# Fitting a helical minibinder to a flavin reductase-like domain

A protein surface built from β-strands poses a chemical problem for a helical binder. At this site on a flavin reductase-like domain-containing protein, nonpolar side chains lie beside acidic groups and exposed backbone. A binder must cover the greasy parts while leaving the polar groups with partners, whether its own side chains or water. All structures and effects on binding described here are computed, and however reasonable they seem, none has been measured.

Target sequence: MTVDATALRSVLRAHPSGVTVLTAAGSDGPLGVTVTSFTSISAEPALVAVALADTSTTWTKMAHSEHFAIHLLGADQVATALRFATPGVDRFAPPTAWYSGPFDVPYLAACRGRLLCSRHSTVRLGDHHLLVGSVEQVEHGERGDGLVHRHGDLQPVTTPPPART

Starting binder, 66 residues: SRREEVRKEMQRLFARLYKEHGKTREARQRMLTLFEQFLVALAASDDPEAVLAEYRARFDALVAAQ

Structure prediction before any mutation:
Amino acid sequence: MTVDATALRSVLRAHPSGVTVLTAAGSDGPLGVTVTSFTSISAEPALVAVALADTSTTWTKMAHSEHFAIHLLGADQVATALRFATPGVDRFAPPTAWYSGPFDVPYLAACRGRLLCSRHSTVRLGDHHLLVGSVEQVEHGERGDGLVHRHGDLQPVTTPPPART
Amino acid sequence: SRREEVRKEMQRLFARLYKEHGKTREARQRMLTLFEQFLVALAASDDPEAVLAEYRARFDALVAAQ
């Protein structure tokens, strides 16, 4: 029995997903791609995962990279998310603010949080690979609301004002 | 630039020490913290060679403490 792919996509579009940018060192320069499939897996051991399409140029070029970073984007980073989702552009050219972190992993200068990961395992599932990362370092970025993908749009998360007593 | 050459030299040292001496989560965390401090110091300095020498010594001391 096969589920209708159109029906599946229609249901999934309403589900909000956090927006991240995955970065890695490539042989020809920095690699990066916007990912909305990020999930936490385990706290002890600290494991996270992202799904990347088989056809992703970033996935293909990072095949031998032992380390990568996951950047949790803030609500004010729509332009960053769009840039790292756009094919055929130099995502690391100005105005992208970035620097080389440990293991030459490209670090975006601004984010809500950053996870430095080592490759734990990779699982091929359909037309995607699930990349499981062991979290080696956690860095907090600027405080504020995260960026959410929903209904094909990027939206800030709205945080109610904190209650005062 | 010499700043970039120093960064690459320290990255090679760091990667080697991380592989050889990063047996525990605590050891890996200490080495990562020191490398991040190196990056900050390198960015702020007008003397990359002095930063290289300082942090090479700090990495050597870190791994010697076992």

The target's P102, at the end of a strand, and F103, in the adjoining loop, form a nonpolar patch, with D104, L116, E136 and Q137 on nearby strands. From binder helix 1, F14 packs against both patch residues, while Q11, A15 and Y18 touch target F103. From helix 2, L32, F35 and E36 meet target P102. Binder R7 and R28 form salt bridges with target D104 and E136, respectively.

Each step mutates the binder and compares the result with the parent sequence, the best design up to that point.

## Step 1: R28->E/L32->A/E36->Q

With these three helix 2 mutations, computed binding goes down sharply, and no reliable complex emerges. In the parent, R28 pairs with target E136, L32 rests against target P102, L116, E136 and Q137, and E36 touches the same proline. Glutamate at 28 would set acid against acid, and alanine at 32 would remove much nonpolar surface. Either could hurt, but the three effects cannot be separated.

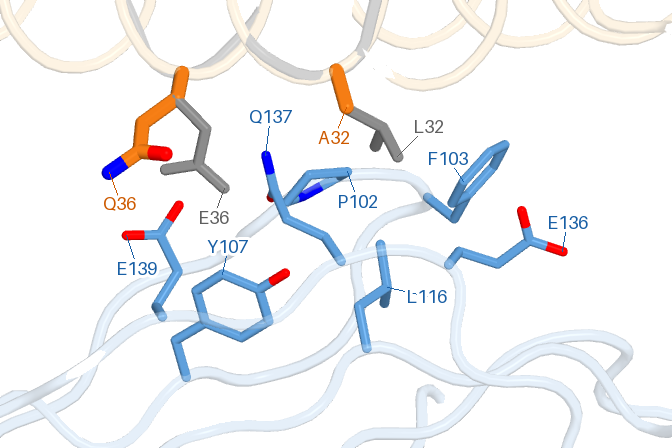
L32->A and E36->Q overlaid on the parent's pose near target P102, L116 and Q137, with old side chains gray, new ones orange and target residues blue. Here and below, any dashes link polar atoms that lie close in one sampled model; the text counts only contacts that most of the models share.

## Step 2: F14->I/L32->S/E36->Y

This variant is a much poorer predicted binder and has no dependable docking position. All three original residues touch target P102. Isoleucine lacks the flat ring of F14, serine is small and polar, and tyrosine adds bulk, so the fit around the proline is probably disturbed from several sides.

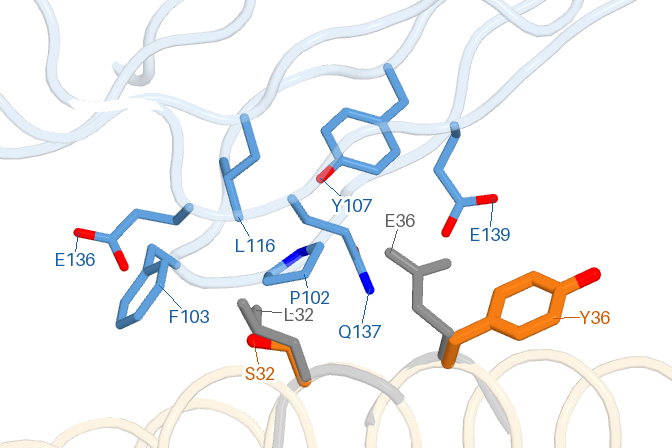
L32->S and E36->Y placed on the parent's pose, with target P102, Y107, L116 and Q137.

## Step 3: L32->Q

On its own, L32->Q is predicted to be strongly deleterious, leaving the binder's placement uncertain. Glutamine is close to leucine in size, but it would bring an amide against target P102 and L116, whose side chains offer no hydrogen bonds. The position appears to need nonpolar character, which may also contribute to the first two results.

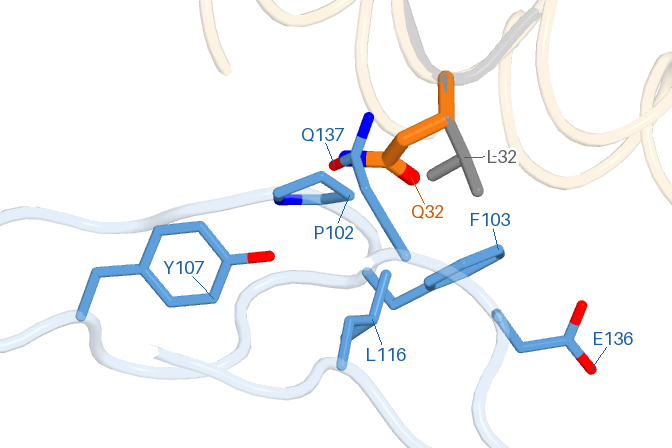
L32->Q superimposed on the parent's pose beside target P102, F103 and L116.

## Step 4: F14->W

The mutation is roughly neutral by the score, and the parent sequence stays. The binder docks differently, however: F14 packs on target P102 and F103, whereas W14 lies against target L82 and T86. The tie therefore says little about how tryptophan suits the original site.

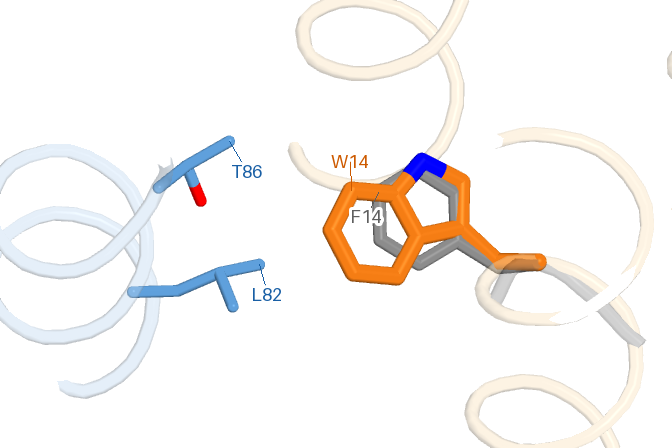
F14->W next to target L82 and T86, with the old binder laid onto the new pose.

## Step 5: F14->Y/Y18->D/F35->H

The modelled interface deteriorates, and no arrangement is predicted with confidence. The original aromatic rings cover the target's P102 and F103, and each replacement is more polar. Aspartate at 18 would also put a negative charge where tyrosine hydrogen-bonds to target E136. The loss cannot be assigned to any one mutation.

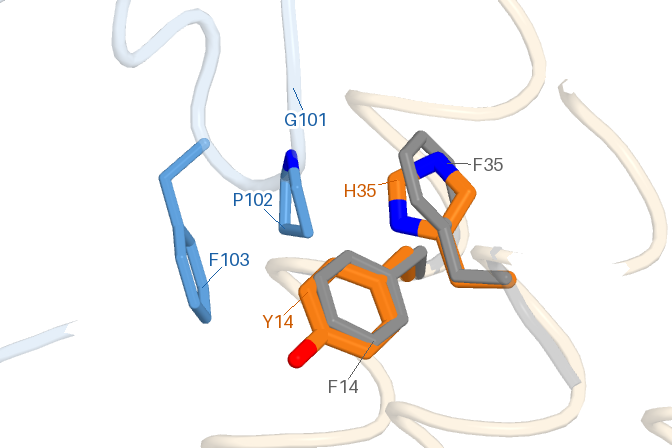
F14->Y and F35->H mapped onto the parent's pose around target G101, P102 and F103.

## Step 6: Y18->R

Computed binding falls steeply with Y18->R, and the model finds no convincing complex. Arginine might seem a natural partner for target E136, but Y18 also packs against target F103. A flexible, charged chain probably cannot replace that contact between rings.

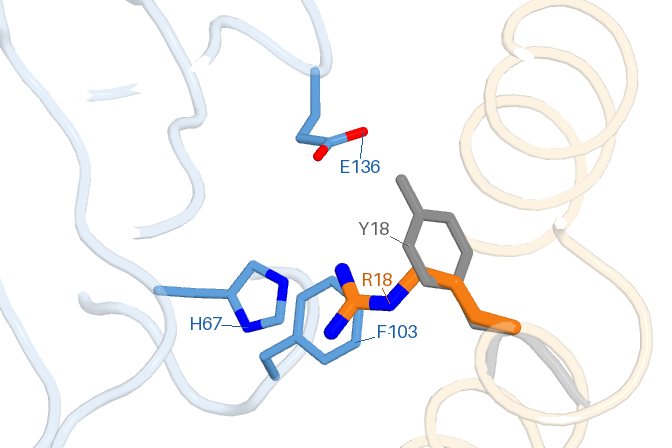
Y18->R overlaid on the parent's pose near target H67, F103 and E136.

## Step 7: R7->Q/F14->T/F35->R

The triple mutant is far inferior by the score and lacks a trustworthy pose. Glutamine cannot keep the salt bridge from R7 to target D104, threonine is much smaller than F14, and arginine brings charge to where F35 meets target P102. Both electrostatics and packing plausibly suffer.

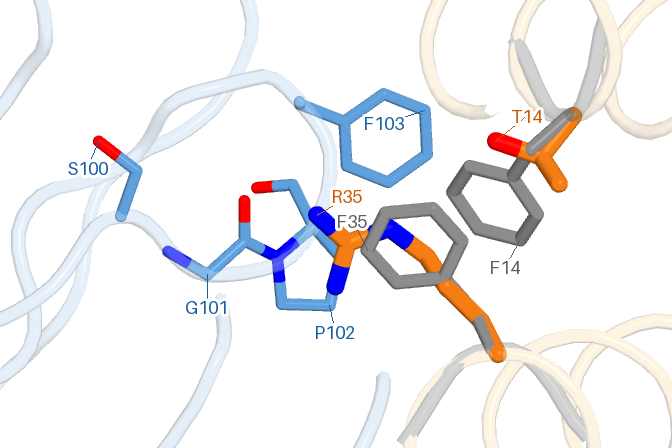
F14->T and F35->R set on the parent's pose beside target S100, G101, P102 and F103.

## Step 8: E36->Q

Computed binding goes up, and this variant becomes the parent sequence. E36 packs against target P102, whereas Q36 hydrogen-bonds to target Q137 and E139. The amide removes a negative charge near E139 and supplies a hydrogen-bond donor, a likely reason for the gain. The same mutation is present in step 1, where its companions evidently outweigh it.

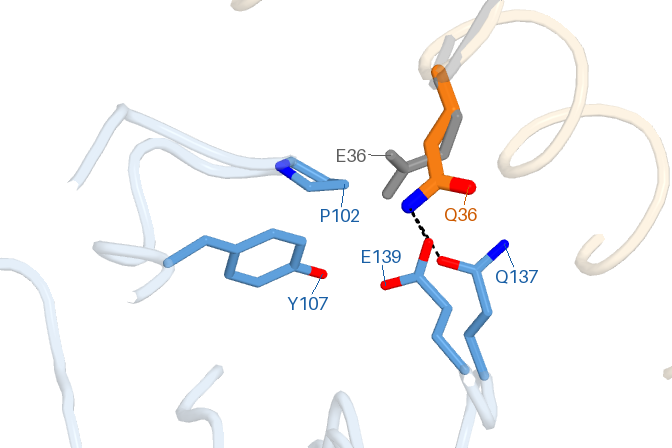
E36->Q among target P102, Y107, Q137 and E139.

## Step 9: Q36->T/L39->G/V40->A

Together these give a better predicted binder, and all three are carried forward. T36 trades the glutamine's hydrogen bonds for packing on target Y107. Position 39 only grazes the target before and after, while A40 rests on target Y99, where V40 has no consistent contact.

Changes spread across the interface. Binder Q11 gains hydrogen bonds to target S100 and the D104 backbone, and the backbone of binder Q29 bonds to target Q137. Binder A15 leaves target F103, and binder Y18 and R28 lose their polar links to target E136. Smaller side chains may let helix 2 settle differently against the strands, though no single mutation can be credited.

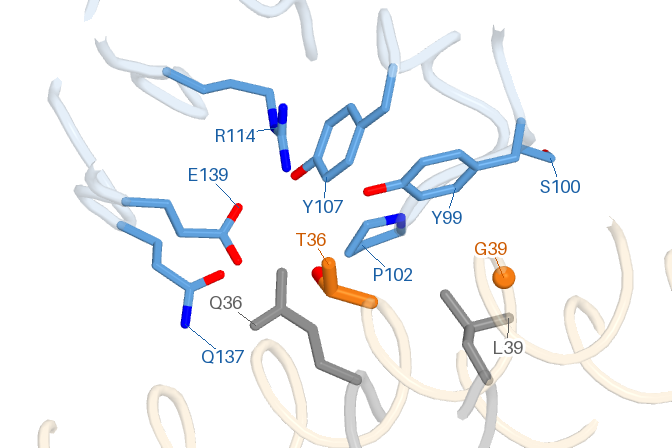
Q36->T and L39->G with target Y99, S100, P102 and Y107.

## Step 10: L32->M/T33->N/F35->V

The modelled interface improves, making this the new parent sequence. M32 keeps leucine's contacts with target P102, E136 and Q137 but gives up F103 and L116. N33 hydrogen-bonds to target Q137 as T33 does, and V35 retains target P102 while losing G101. The bonds from binder Q11 to target S100 and from the binder Q29 backbone to target Q137 disappear.

These contacts do not explain the gain. The result does suggest that flexible methionine and compact valine can together meet the need for nonpolar groups around the proline.

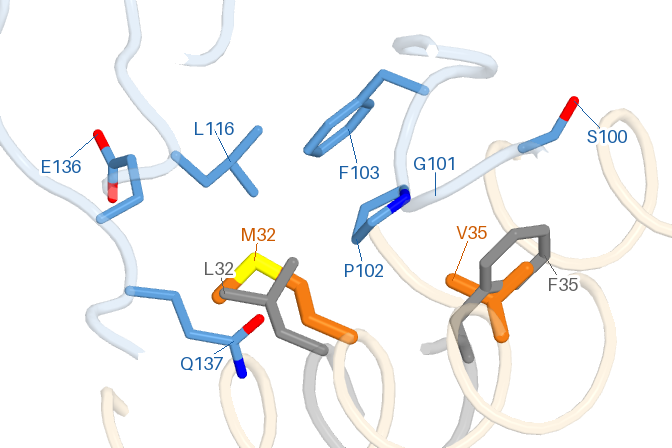
L32->M and F35->V near target P102, F103, L116 and Q137.

## Step 11: R7->E

This charge reversal is predicted to be deleterious. R7 packs on target S100 and forms a salt bridge with target D104. E7 keeps the serine contact and adds a hydrogen bond to it, but places its carboxylate near the aspartate. Hydrogen bonds from binder Q11 to the target F103 backbone and from binder Q29 to target Q137 are also lost. Repulsion in place of attraction is the likely cause.

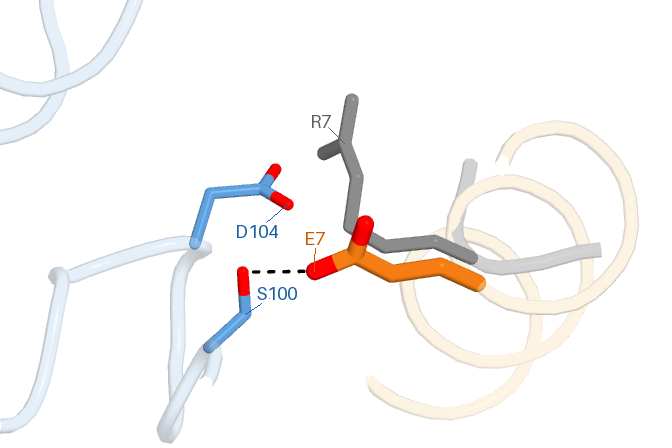
R7->E beside target S100 and D104.

## Step 12: M32->G/N33->D/T36->L

Computed binding drops heavily, with no well-defined complex. Glycine removes the side chain that covers target P102. Aspartate replaces the amide bonded to target Q137 with a charge close to an acidic surface, and leucine may crowd target Y107, where T36 packs. Any of these could contribute.

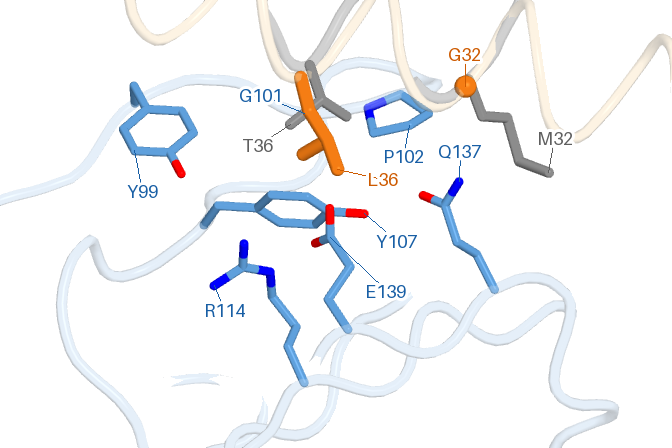
M32->G and T36->L superimposed on the parent's pose near target P102, Y107 and Q137.

## Step 13: Q29->E/M32->F/G39->W

The result is a far poorer predicted binder whose position remains unresolved. In the parent, Q29 hydrogen-bonds to target Q137 and the E136 backbone, and glutamate would lose its donor ability while adding charge. Phenylalanine at 32 is nonpolar but broader and stiffer than methionine. Tryptophan may not fit where G39 skims target Y99 and S100.

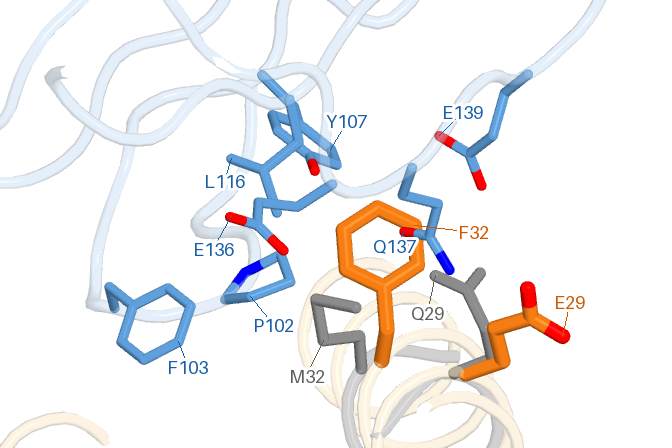
Q29->E and M32->F laid onto the parent's pose, with target P102, L116, E136 and Q137.

## Step 14: F14->L

Although chemically conservative, F14->L makes the design far inferior by the score. Phenylalanine packs on both P102 and F103 of the target, while leucine reaches only the proline. Hydrophobicity alone seems insufficient, and the ring's reach and flat face probably matter.

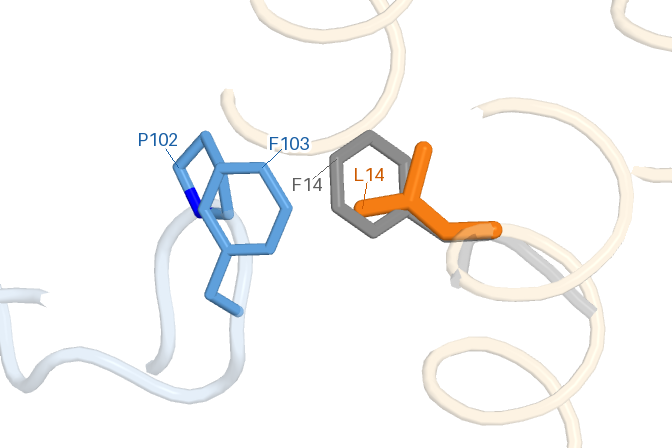
F14->L against target P102 and F103.

## Step 15: Q29->N/G39->H/A43->F

This combination is predicted to be highly deleterious and yields no credible docked structure. Asparagine keeps the amide of Q29 but may be too short to reach target E136 and Q137. Binder G39 and A43 lightly brush the strand carrying target W98, Y99 and S100. Rings at these positions could collide with it, although neither is tested alone.

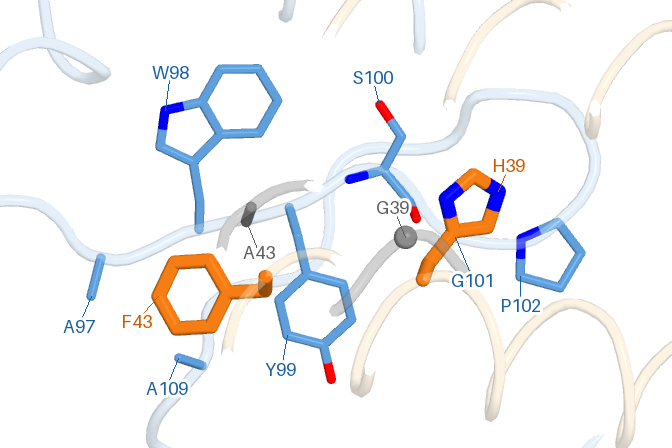
G39->H and A43->F overlaid on the parent's pose along target W98, Y99 and S100.

## Step 16: Y18->F/V35->Y/A40->W

The modelled interface deteriorates markedly, even though each position keeps its partner. F18 still packs on target F103, Y35 touches target G101 as well as P102, and W40 lies on target Y99. Binder Q11, however, loses its hydrogen bond to the target G101 backbone. The larger side chains may shift the binder, but the contacts hardly account for so large a drop.

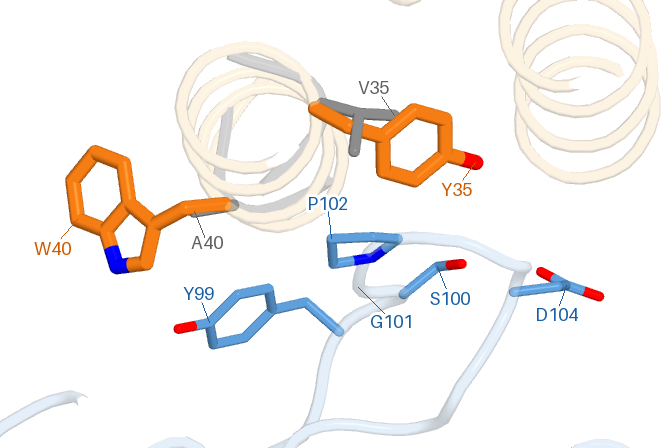
V35->Y and A40->W near target Y99, G101 and P102.

## Step 17: F14->W

In the current parent sequence, F14->W lowers computed binding. Unlike in step 4, tryptophan stays on target P102 and F103, just as phenylalanine does, but binder Q11 loses its hydrogen bond to the F103 backbone. The larger ring may nudge helix 1 out of its preferred alignment.

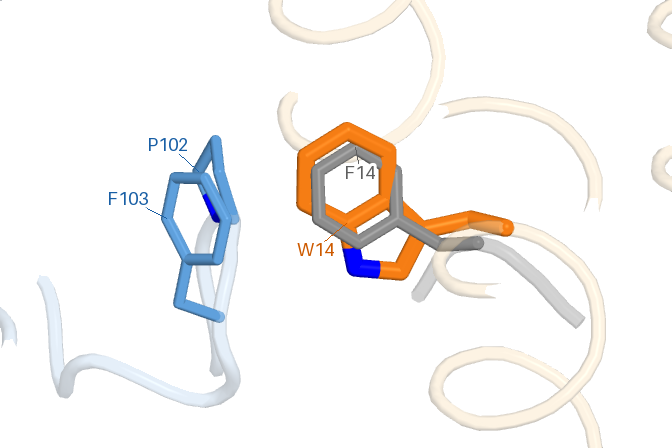
F14->W beside target P102 and F103.

## The resulting design

The best design is the one from step 10. It differs from the start by L32->M/T33->N/F35->V/E36->T/L39->G/V40->A, all in helix 2, and is a far better predicted binder with a confidently modelled interface.

Final sequence: SRREEVRKEMQRLFARLYKEHGKTREARQRMMNLVTQFGAALAASDDPEAVLAEYRARFDALVAAQ

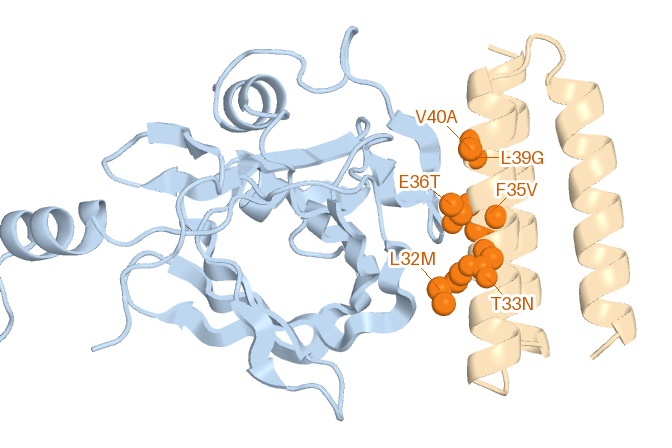
The whole final complex, with the target pale blue, the binder pale orange and side chains that differ from the start shown as orange spheres.

## What this target wants from a binder

The predictions favor a closely fitted nonpolar cover over target P102 and F103. Binder position 14 does best with phenylalanine, since leucine loses a contact and tryptophan offers no gain. Tyrosine at 18 packs on target F103, while methionine or leucine at 32 and valine or phenylalanine at 35 cover the proline.

Around that core, the models favor arginine at 7 opposite target D104, and neutral amides elsewhere. Binder Q11, never mutated here, bonds to the target backbone at G101, F103 and D104, while binder Q29 and N33 engage target Q137. Further along helix 2, small residues are favored as a group: T36 on target Y107, G39 beside the strand, and A40 on target Y99.

The predictions argue against acidic side chains facing the target's carboxylates, most clearly at 7 and 36, and against glutamine at 32 or arginine at 18. Large rings at 39, 40 and 43 also look unfavorable, though that evidence comes only from combined mutations.